Effects of substitutions in a minibinder against an Inovirus Gp2 family protein

The target was an Inovirus Gp2 family protein from Enterobacteriaceae.

Target sequence: MNAIPYFDYSLAPFWPSYQNKVIGVLERALREQSGSRIRRILLRLPCEYDNTFNSRTTWFGMDFIETVSALMNATPGRDLCWLLTRHPEKPEYHVVLCVRQEYFDGPELDRLILDAWSNVLGFASPGEAKPYQKQITRDVVLDRRSPDCEALFKDLIWAFSDFARDRRGVCDPEARCLAGNPGWQC

Starting binder sequence: SKKEKLEAKKKALQEYRKVIKANPKKYQAAKKDPNSTEEEIKGLMNYLQELFDAYGAIEDEIRKL

Predicted structure:
Amino acid sequence: MNAIPYFDYSLAPFWPSYQNKVIGVLERALREQSGSRIRRILLRLPCEYDNTFNSRTTWFGMDFIETVSALMNATPGRDLCWLLTRHPEKPEYHVVLCVRQEYFDGPELDRLILDAWSNVLGFASPGEAKPYQKQITRDVVLDRRSPDCEALFKDLIWAFSDFARDRRGVCDPEARCLAGNPGWQC
Amino acid sequence: SKKEKLEAKKKALQEYRKVIKANPKKYQAAKKDPNSTEEEIKGLMNYLQELFDAYGAIEDEIRKL
Repeated sequence: MNAIPYFDYSLAPFWPSYQNKVIGVLERALREQSGSRIRRILLRLPCEYDNTFNSRTTWFGMDFIETVSALMNATPGRDLCWLLTRHPEKPEYHVVLCVRQEYFDGPELDRLILDAWSNVLGFASPGEAKPYQKQITRDVVLDRRSPDCEALFKDLIWAFSDFARDRRGVCDPEARCLAGNPGWQC
Repeated sequence: SKKEKLEAKKKALQEYRKVIKANPKKYQAAKKDPNSTEEEIKGLMNYLQELFDAYGAIEDEIRKL
């Protein structure tokens, strides 16, 4: 199915390569997971880390993804699919995680996120990371066996259109503002 | 060769990743250690910034290849 028409064009312009990344990640989750639990989260850096944040690095966001993958013992591209974008002006990341619903319910995914972000930020305990992350959207289950699958897929493309936005003039937007399964888009 | 230059830079990135990943733990531990000085704590964060700058420079070199 051609998913390009389902983006929210009120947010245009888009980078075509970023649109393809959003589509590709959701298609991979749909293909590789019999029921994909999809969550969008915000990750923030503590204020004392602001001096290390710059427009050219997505380090903390990528380290988070790698840490989640390690904690899950994930098979890349099968057990975990993901999108990561860095906020152009704030020390924040938006992340979409796609995990097999039979492996993680909502509370289990909560704990996974806290464990991973605490590890990345160097905290001794997961509770210390709690103020620096939050769930942005309700979990949705994308399942190719559901009669609602196609409608939900289109809704997700619409909902994640901001990941594909062309935000020229705000930092280096091309290769380092959006990454997804597996790794950075070249 | 280009391939050899690319692999050397990727190896350098991996070494920087190890040091960068360890630094936030050292920083948070130093903040909680009564024997750590304010200069030591600030130095750890300044060092992390230097590491990110070096990492970014290697990434820029890779894009030129």

All structures and outcomes described here were computed from predictions of the binding interface rather than measured.

(1) The first mutant changed binder proline 24 to methionine and phenylalanine 52 to leucine, and was predicted to improve binding. Pro24 had touched only target Leu121, whereas Met24 also reached Tyr49, Phe53 and Phe60, an aromatic patch that plausibly suited its flexible, nonpolar side chain. Phe52 had rested against target Thr52, Trp59 and Phe60, while Leu52 lay against Phe53 and Trp59. Binder Lys21 also lost a hydrogen bond to target Thr67. This comparison alone could not divide the credit between the substitutions, and both were carried forward as the working design.

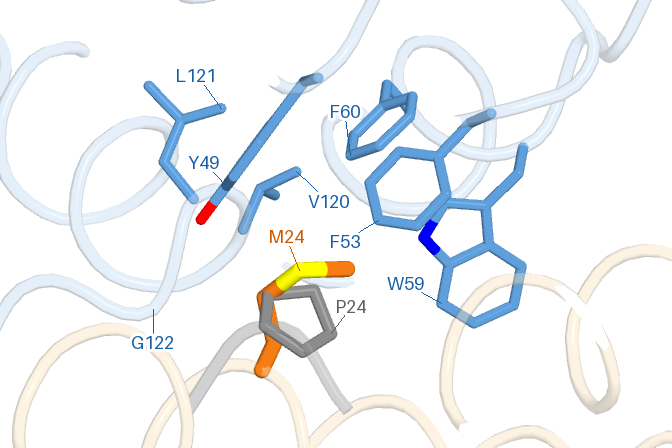
Binder proline 24 to methionine near target Tyr49, Phe53, Phe60 and Leu121, with the old side chain gray, the new one orange and target residues blue. Here and below, any dashes link polar atoms that lie close in one sampled model; the text follows the consensus of the predictions, so the two can differ.

(2) Changing binder lysine 21 to arginine was predicted to impair binding severely. Lys21 had lain against target Trp59 and Asp63, forming a salt bridge with Asp63 and a hydrogen bond to Asn119. Arginine kept the salt bridge and still touched Trp59 and Asn119, but its hydrogen bond went to target Thr67. Positive charge alone therefore seemed insufficient, perhaps because the site fitted a compact amine better than a broad guanidinium group. Lysine was retained.

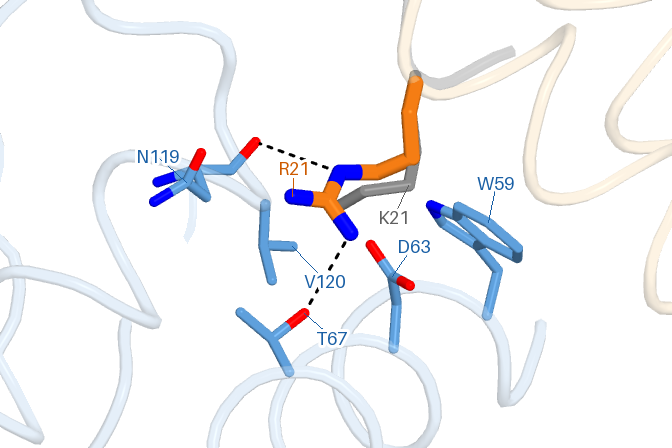
Binder lysine 21 to arginine, with target Trp59, Asp63, Thr67 and Asn119.

(3) Binder lysine 21 to arginine, now paired with glutamine 49 to asparagine, was predicted to be harmful. Arg21 again bonded to target Asp63 and Thr67, this time without contacting Trp59 or Asn119. The shorter Asn49 only grazed target Thr52, losing the hydrogen bond that glutamine had made to its backbone. The contacts did not explain why this pair fared less badly than arginine alone, and neither substitution was kept.

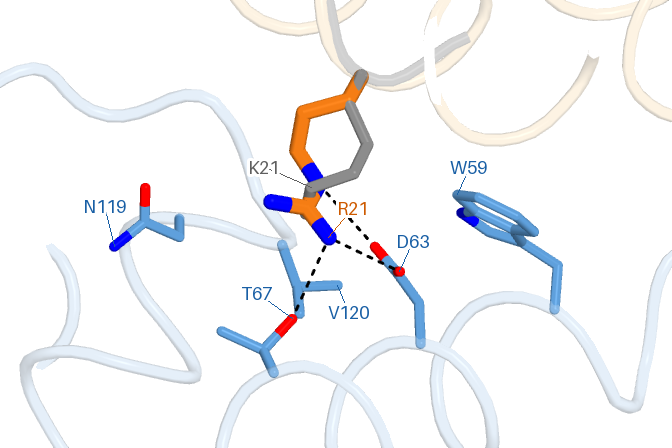
Binder lysine 21 to arginine, beside target Trp59, Asp63, Thr67, Asn119 and Val120.

(4) Returning binder leucine 52 to phenylalanine was predicted to be harmless, leaving binding about the same. The ring kept leucine's contacts with target Phe53 and Trp59 and added Phe60, and a backbone hydrogen bond formed with target Ser55. Either hydrophobic residue appeared adequate here. Because this mutant differed from the starting design only by Met24, it also pointed to methionine as the source of the earlier gain. The working design kept Leu52.

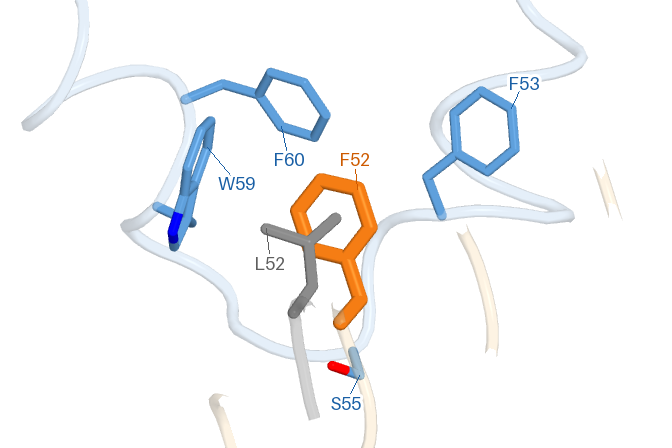
Binder leucine 52 to phenylalanine, with target Phe53, Ser55, Trp59 and Phe60.

(5) The substitution of binder methionine 24 to glutamine was predicted to be very harmful. Glutamine made a hydrogen bond to the backbone of target Val120 but gave up the packing against Tyr49, Phe53, Phe60 and Leu121, and binder Lys21 no longer packed against target Asp63. Since methionine and glutamine are similar in length, the result suggested that this patch needed a nonpolar side chain. Met24 stayed.

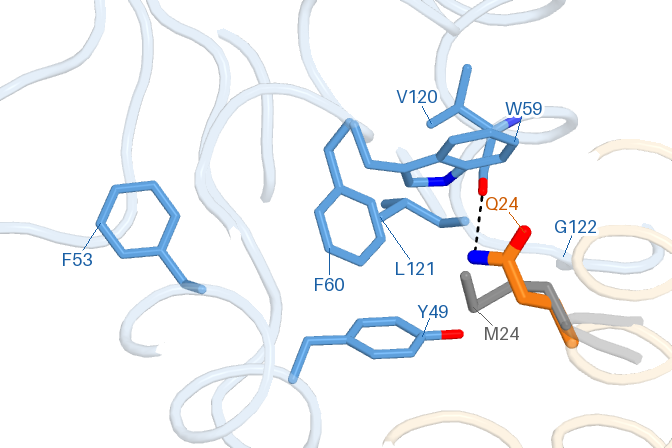
Binder methionine 24 to glutamine, among target Tyr49, Phe53, Phe60, Val120 and Leu121.

(6) A mutant changing binder isoleucine 20 to methionine was predicted to impair binding greatly and was set aside. Both side chains rested on target Trp59, so the contacts offered no clear explanation. Possibly the branched, less flexible isoleucine presented a better-fitting surface to the indole ring.

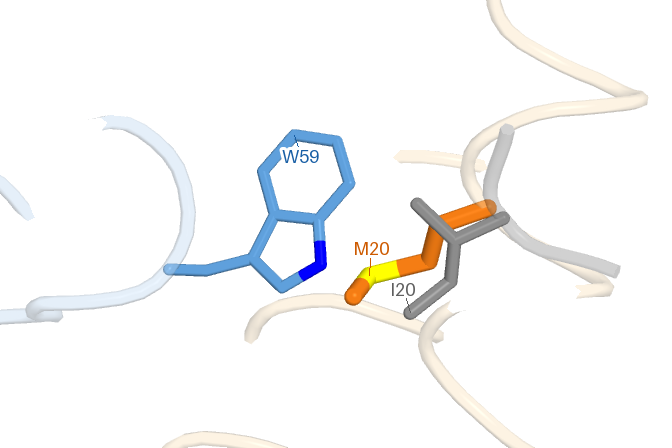
Binder isoleucine 20 to methionine, beside target Trp59.

(7) Together, binder methionine 45 to lysine and glutamine 49 to asparagine were predicted to impair binding. Met45 had covered target Tyr49 and Thr52, whereas lysine instead made a hydrogen bond to the backbone of Glu48. Asn49 remained against target Thr52 but no longer bonded to its backbone. Lost nonpolar packing, the shorter reach of the amide, or both could have been responsible, and the working design was unchanged.

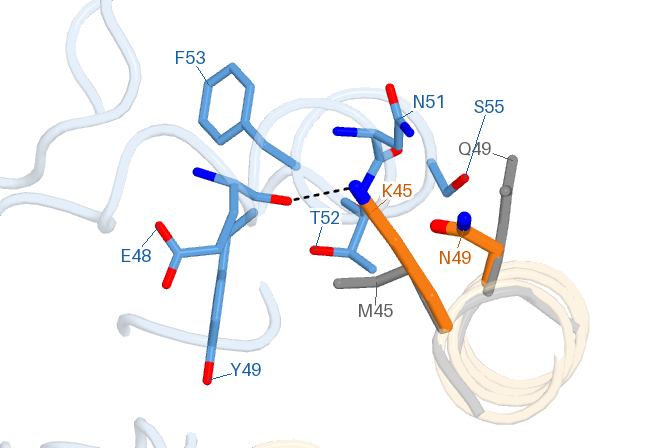
Binder methionine 45 to lysine and glutamine 49 to asparagine, with target Glu48, Tyr49, Thr52 and Phe53.

(8) Changing binder tyrosine 55 to lysine and arginine 63 to methionine was predicted to be strongly harmful. Tyr55 had leaned on target Trp59, which lysine hardly reached. Met63 settled against target Arg176, whereas Arg63 had only brushed Glu174 and Ala175. Binder Arg17 and Ile20 also lost their packing against target Trp59, as did binder Lys21 against target Asp63. Loosening of the cluster around Trp59 was a plausible cause, although neither substitution was tested alone. Both were discarded.

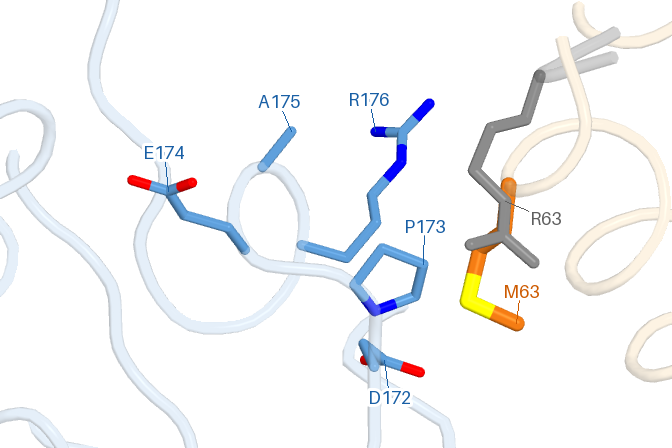
Binder arginine 63 to methionine, near target Glu174, Ala175 and Arg176.

(9) The combination of binder lysine 21 to aspartate and methionine 45 to phenylalanine was predicted to impair binding severely and was not adopted. The mutant could not be placed reliably on the target, so its contacts were unknown. Aspartate would have replaced the salt bridge to target Asp63 with a like-charge pairing, but a poor fit of the rigid phenylalanine ring against target Tyr49 and Thr52 could also have contributed.

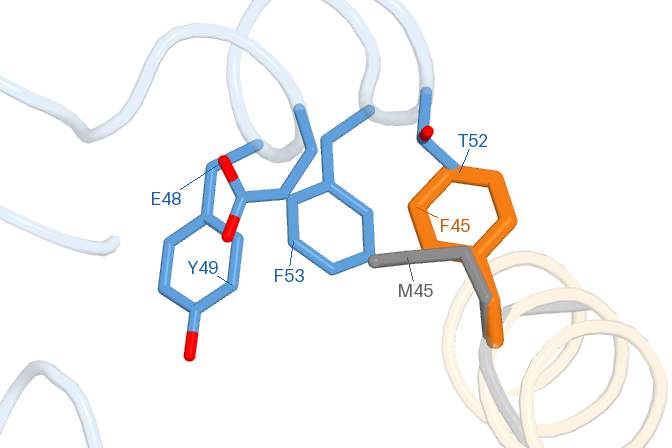
Binder methionine 45 to phenylalanine, with the mutant laid onto the earlier design's pose near target Glu48, Tyr49, Thr52 and Phe53.

(10) Binder tyrosine 27 to histidine, together with lysine 31 to serine, was predicted to be very harmful. Tyr27 had packed against target Tyr49, but the smaller histidine only skimmed Glu48 and Tyr49. Ser31 lost lysine's salt bridge to target Glu48 and found no consistent partner. Both side chains seemed to withdraw from the same patch, although their separate costs were unknown. Neither was carried forward.

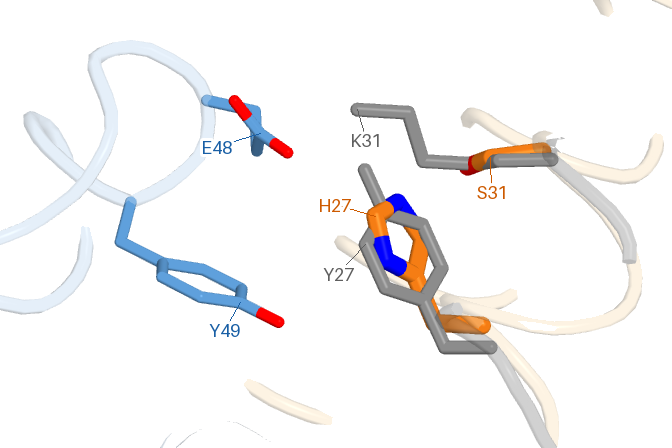
Binder tyrosine 27 to histidine and lysine 31 to serine, with target Glu48 and Tyr49.

(11) A mutant changing binder lysine 21 to glutamate and tyrosine 27 to glutamate was predicted to impair binding greatly. No dependable bound arrangement emerged. Judging from the working design, Glu21 would have faced target Asp63, and Glu27 would have replaced a ring on target Tyr49 with a negative charge near Glu48. Repulsion was possible at either site, and the pair was dropped.

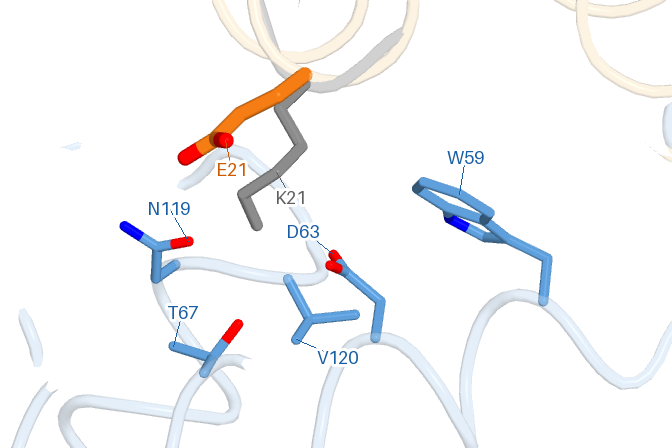
Binder lysine 21 to glutamate, with the mutant laid onto the earlier design's pose near target Trp59, Asp63 and Asn119.

(12) Changing binder tyrosine 27 to tryptophan was predicted to improve binding greatly. Tyrosine had contacted only target Tyr49, while the larger indole spread across Glu48, Tyr49 and Phe53, probably burying more of this largely aromatic surface. Elsewhere, binder Arg17 gained a backbone hydrogen bond with target Trp59 and packing against Met62, and binder Lys25 bonded to the backbone of target Asn119. Binder Gln28 lost its contact with target Phe123, and binder Lys32 its salt bridge to target Glu128. Trp27 joined Met24 and Leu52 in the working design.

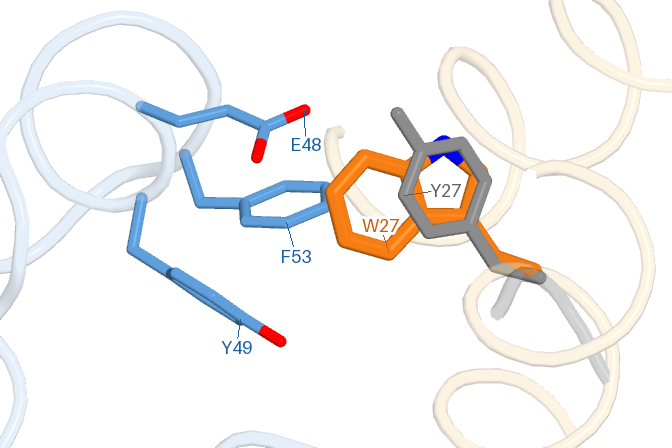
Binder tyrosine 27 to tryptophan, with the old binder laid onto the new pose beside target Glu48, Tyr49 and Phe53.

(13) The pairing of binder glutamine 28 to phenylalanine with glutamate 59 to methionine was predicted to be strongly harmful. Phe28 lay against target Tyr49, Leu121 and Gly122 but could not reproduce glutamine's hydrogen bonds to Tyr49 and the Val120 backbone. Glu59 had formed hydrogen bonds with target Thr58 and a salt bridge with Arg176, whereas methionine scarcely met Thr58. Binder Arg17 also switched its salt bridge from target Glu66 to Asp63 and lost its newly gained contacts. Nonpolar packing apparently could not replace these polar interactions, and both substitutions were rejected.

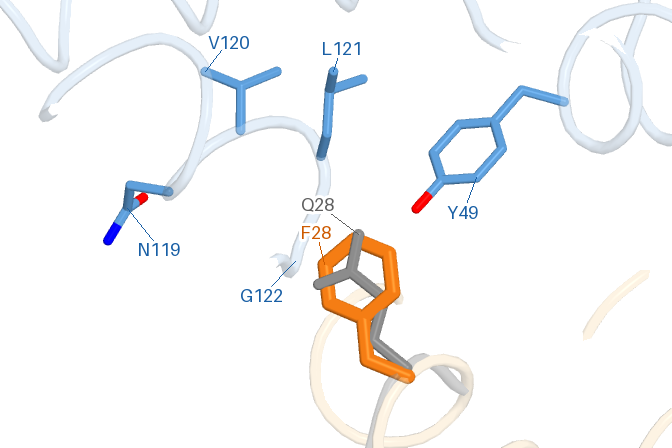
Binder glutamine 28 to phenylalanine, with target Tyr49, Val120, Leu121 and Gly122.

(14) Binder lysine 32 to glutamine was predicted to be essentially neutral. Lysine's hydrogen bond to the backbone of target Gly122 gave way to a faint contact with the same residue, suggesting that neither the bond nor the charge contributed much. The working design retained Lys32.

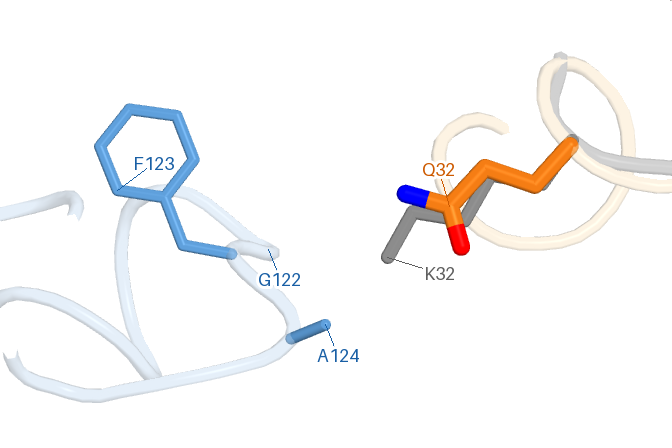
Binder lysine 32 to glutamine, near target Gly122, Phe123 and Ala124.

(15) Changing binder arginine 17 to valine and glutamine 49 to isoleucine was predicted to impair binding severely. Valine still touched target Trp59 but lost the backbone hydrogen bond there, the packing against Met62 and the salt bridge to Glu66. Ile49 sat against target Thr52 and Phe53 without glutamine's hydrogen bond. The binder also shifted, with its Lys21 leaving target Trp59 and its Met24 moving from target Phe53 and Trp59 to Tyr49, Leu121 and Gly122. The lost polar contacts may have helped hold it in position. Neither substitution was kept.

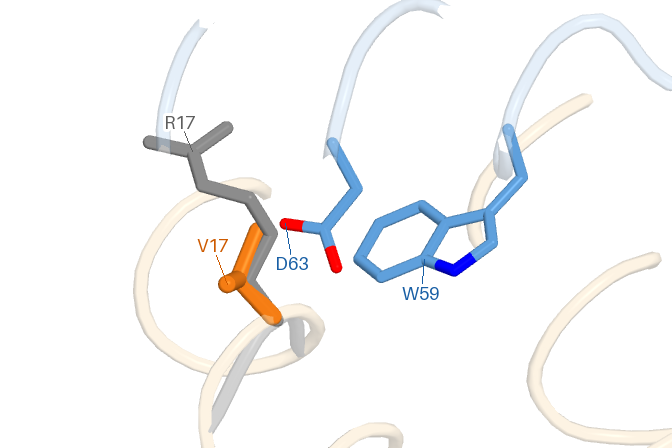
Binder arginine 17 to valine, with the old binder laid onto the new pose near target Trp59 and Asp63.

(16) The substitution of binder isoleucine 20 to glutamine was predicted to be very harmful. Glutamine still lay against target Trp59, but binder Arg17 lost its backbone hydrogen bond with that residue. Binder Gln49 gained contacts with target Asn54, and binder Arg63 lost a like-charge approach to target Arg176, evidently without compensating. As methionine had also fared poorly at position 20, isoleucine's branched shape seemed to matter beyond its hydrophobicity, and Ile20 remained.

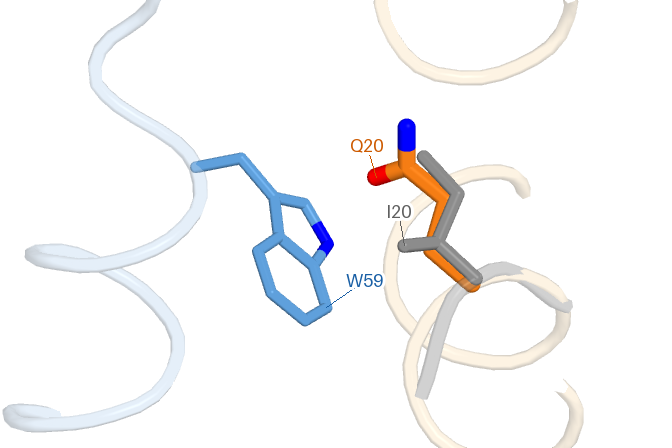
Binder isoleucine 20 to glutamine, beside target Trp59.

(17) Binder lysine 21 to glutamate, combined with aspartate 60 to glutamate, was predicted to impair binding greatly and was not retained. The modelled complex was too uncertain to assign contacts. Glu60 preserved the charge with which Asp60 had paired with target Arg176, whereas Glu21 reversed the charge facing target Asp63. The reversal was the likelier cause, in keeping with the other acidic mutants at position 21, although it was never tested alone.

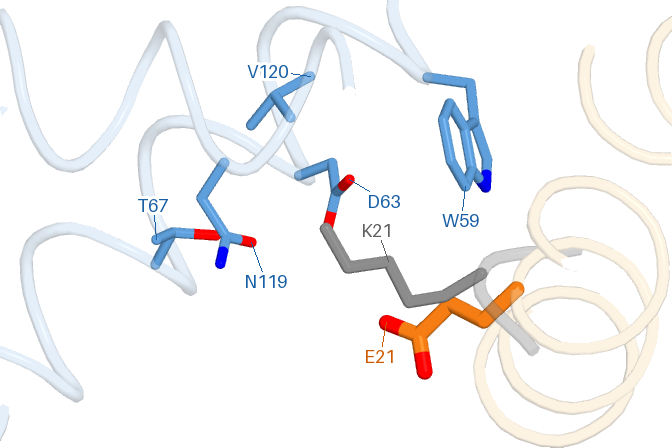
Binder lysine 21 to glutamate, with target Trp59, Asp63, Thr67 and Asn119.

The best design overall was mutant 12, which carried proline 24 to methionine, tyrosine 27 to tryptophan and phenylalanine 52 to leucine. Its interface was modelled with confidence, and it was predicted to bind far better than the starting design.

Final binder sequence: SKKEKLEAKKKALQEYRKVIKANMKKWQAAKKDPNSTEEEIKGLMNYLQELLDAYGAIEDEIRKL

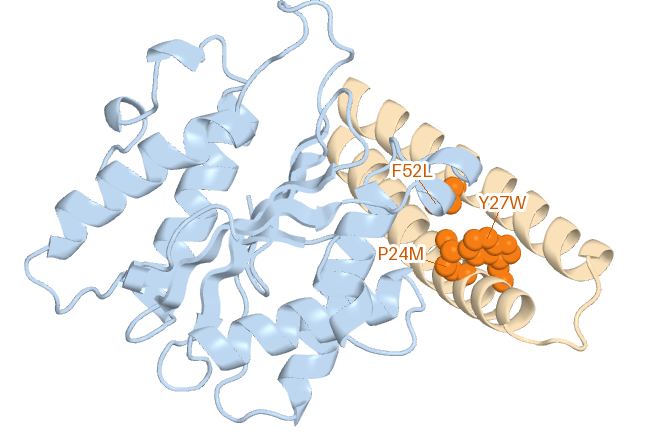
The whole final complex, with the target pale blue, the binder pale orange and the side chains that differ from the start shown as orange spheres.

Taken together, the predictions favored a binder that covered the target's aromatic surface of Tyr49, Phe53, Trp59 and Phe60 with well-fitted hydrophobic side chains. The gains came from a long, nonpolar methionine at binder position 24 and a broad tryptophan ring at 27. Against target Trp59, position 20 favored branched isoleucine, while position 52 accepted either leucine or phenylalanine. Beside this core, the predictions favored lysine specifically at position 21, where it engaged target Asp63 and Asn119.

Paired substitutions gave less direct support for keeping binder Tyr55 against target Trp59 and binder Met45 against target Thr52. They likewise favored the salt bridges from binder Arg17, Lys31 and Glu59 to target Glu66, Glu48 and Arg176, respectively, and the hydrogen bonds from binder Gln28 and Gln49 to the target backbone. Position 32, by contrast, tolerated the loss of its charge. The changes to avoid, according to the predictions, were an acidic residue or arginine at 21, methionine or glutamine at 20, a polar amide at 24, and combinations that shrank the ring at 27 or traded the surrounding polar bonds for nonpolar contact.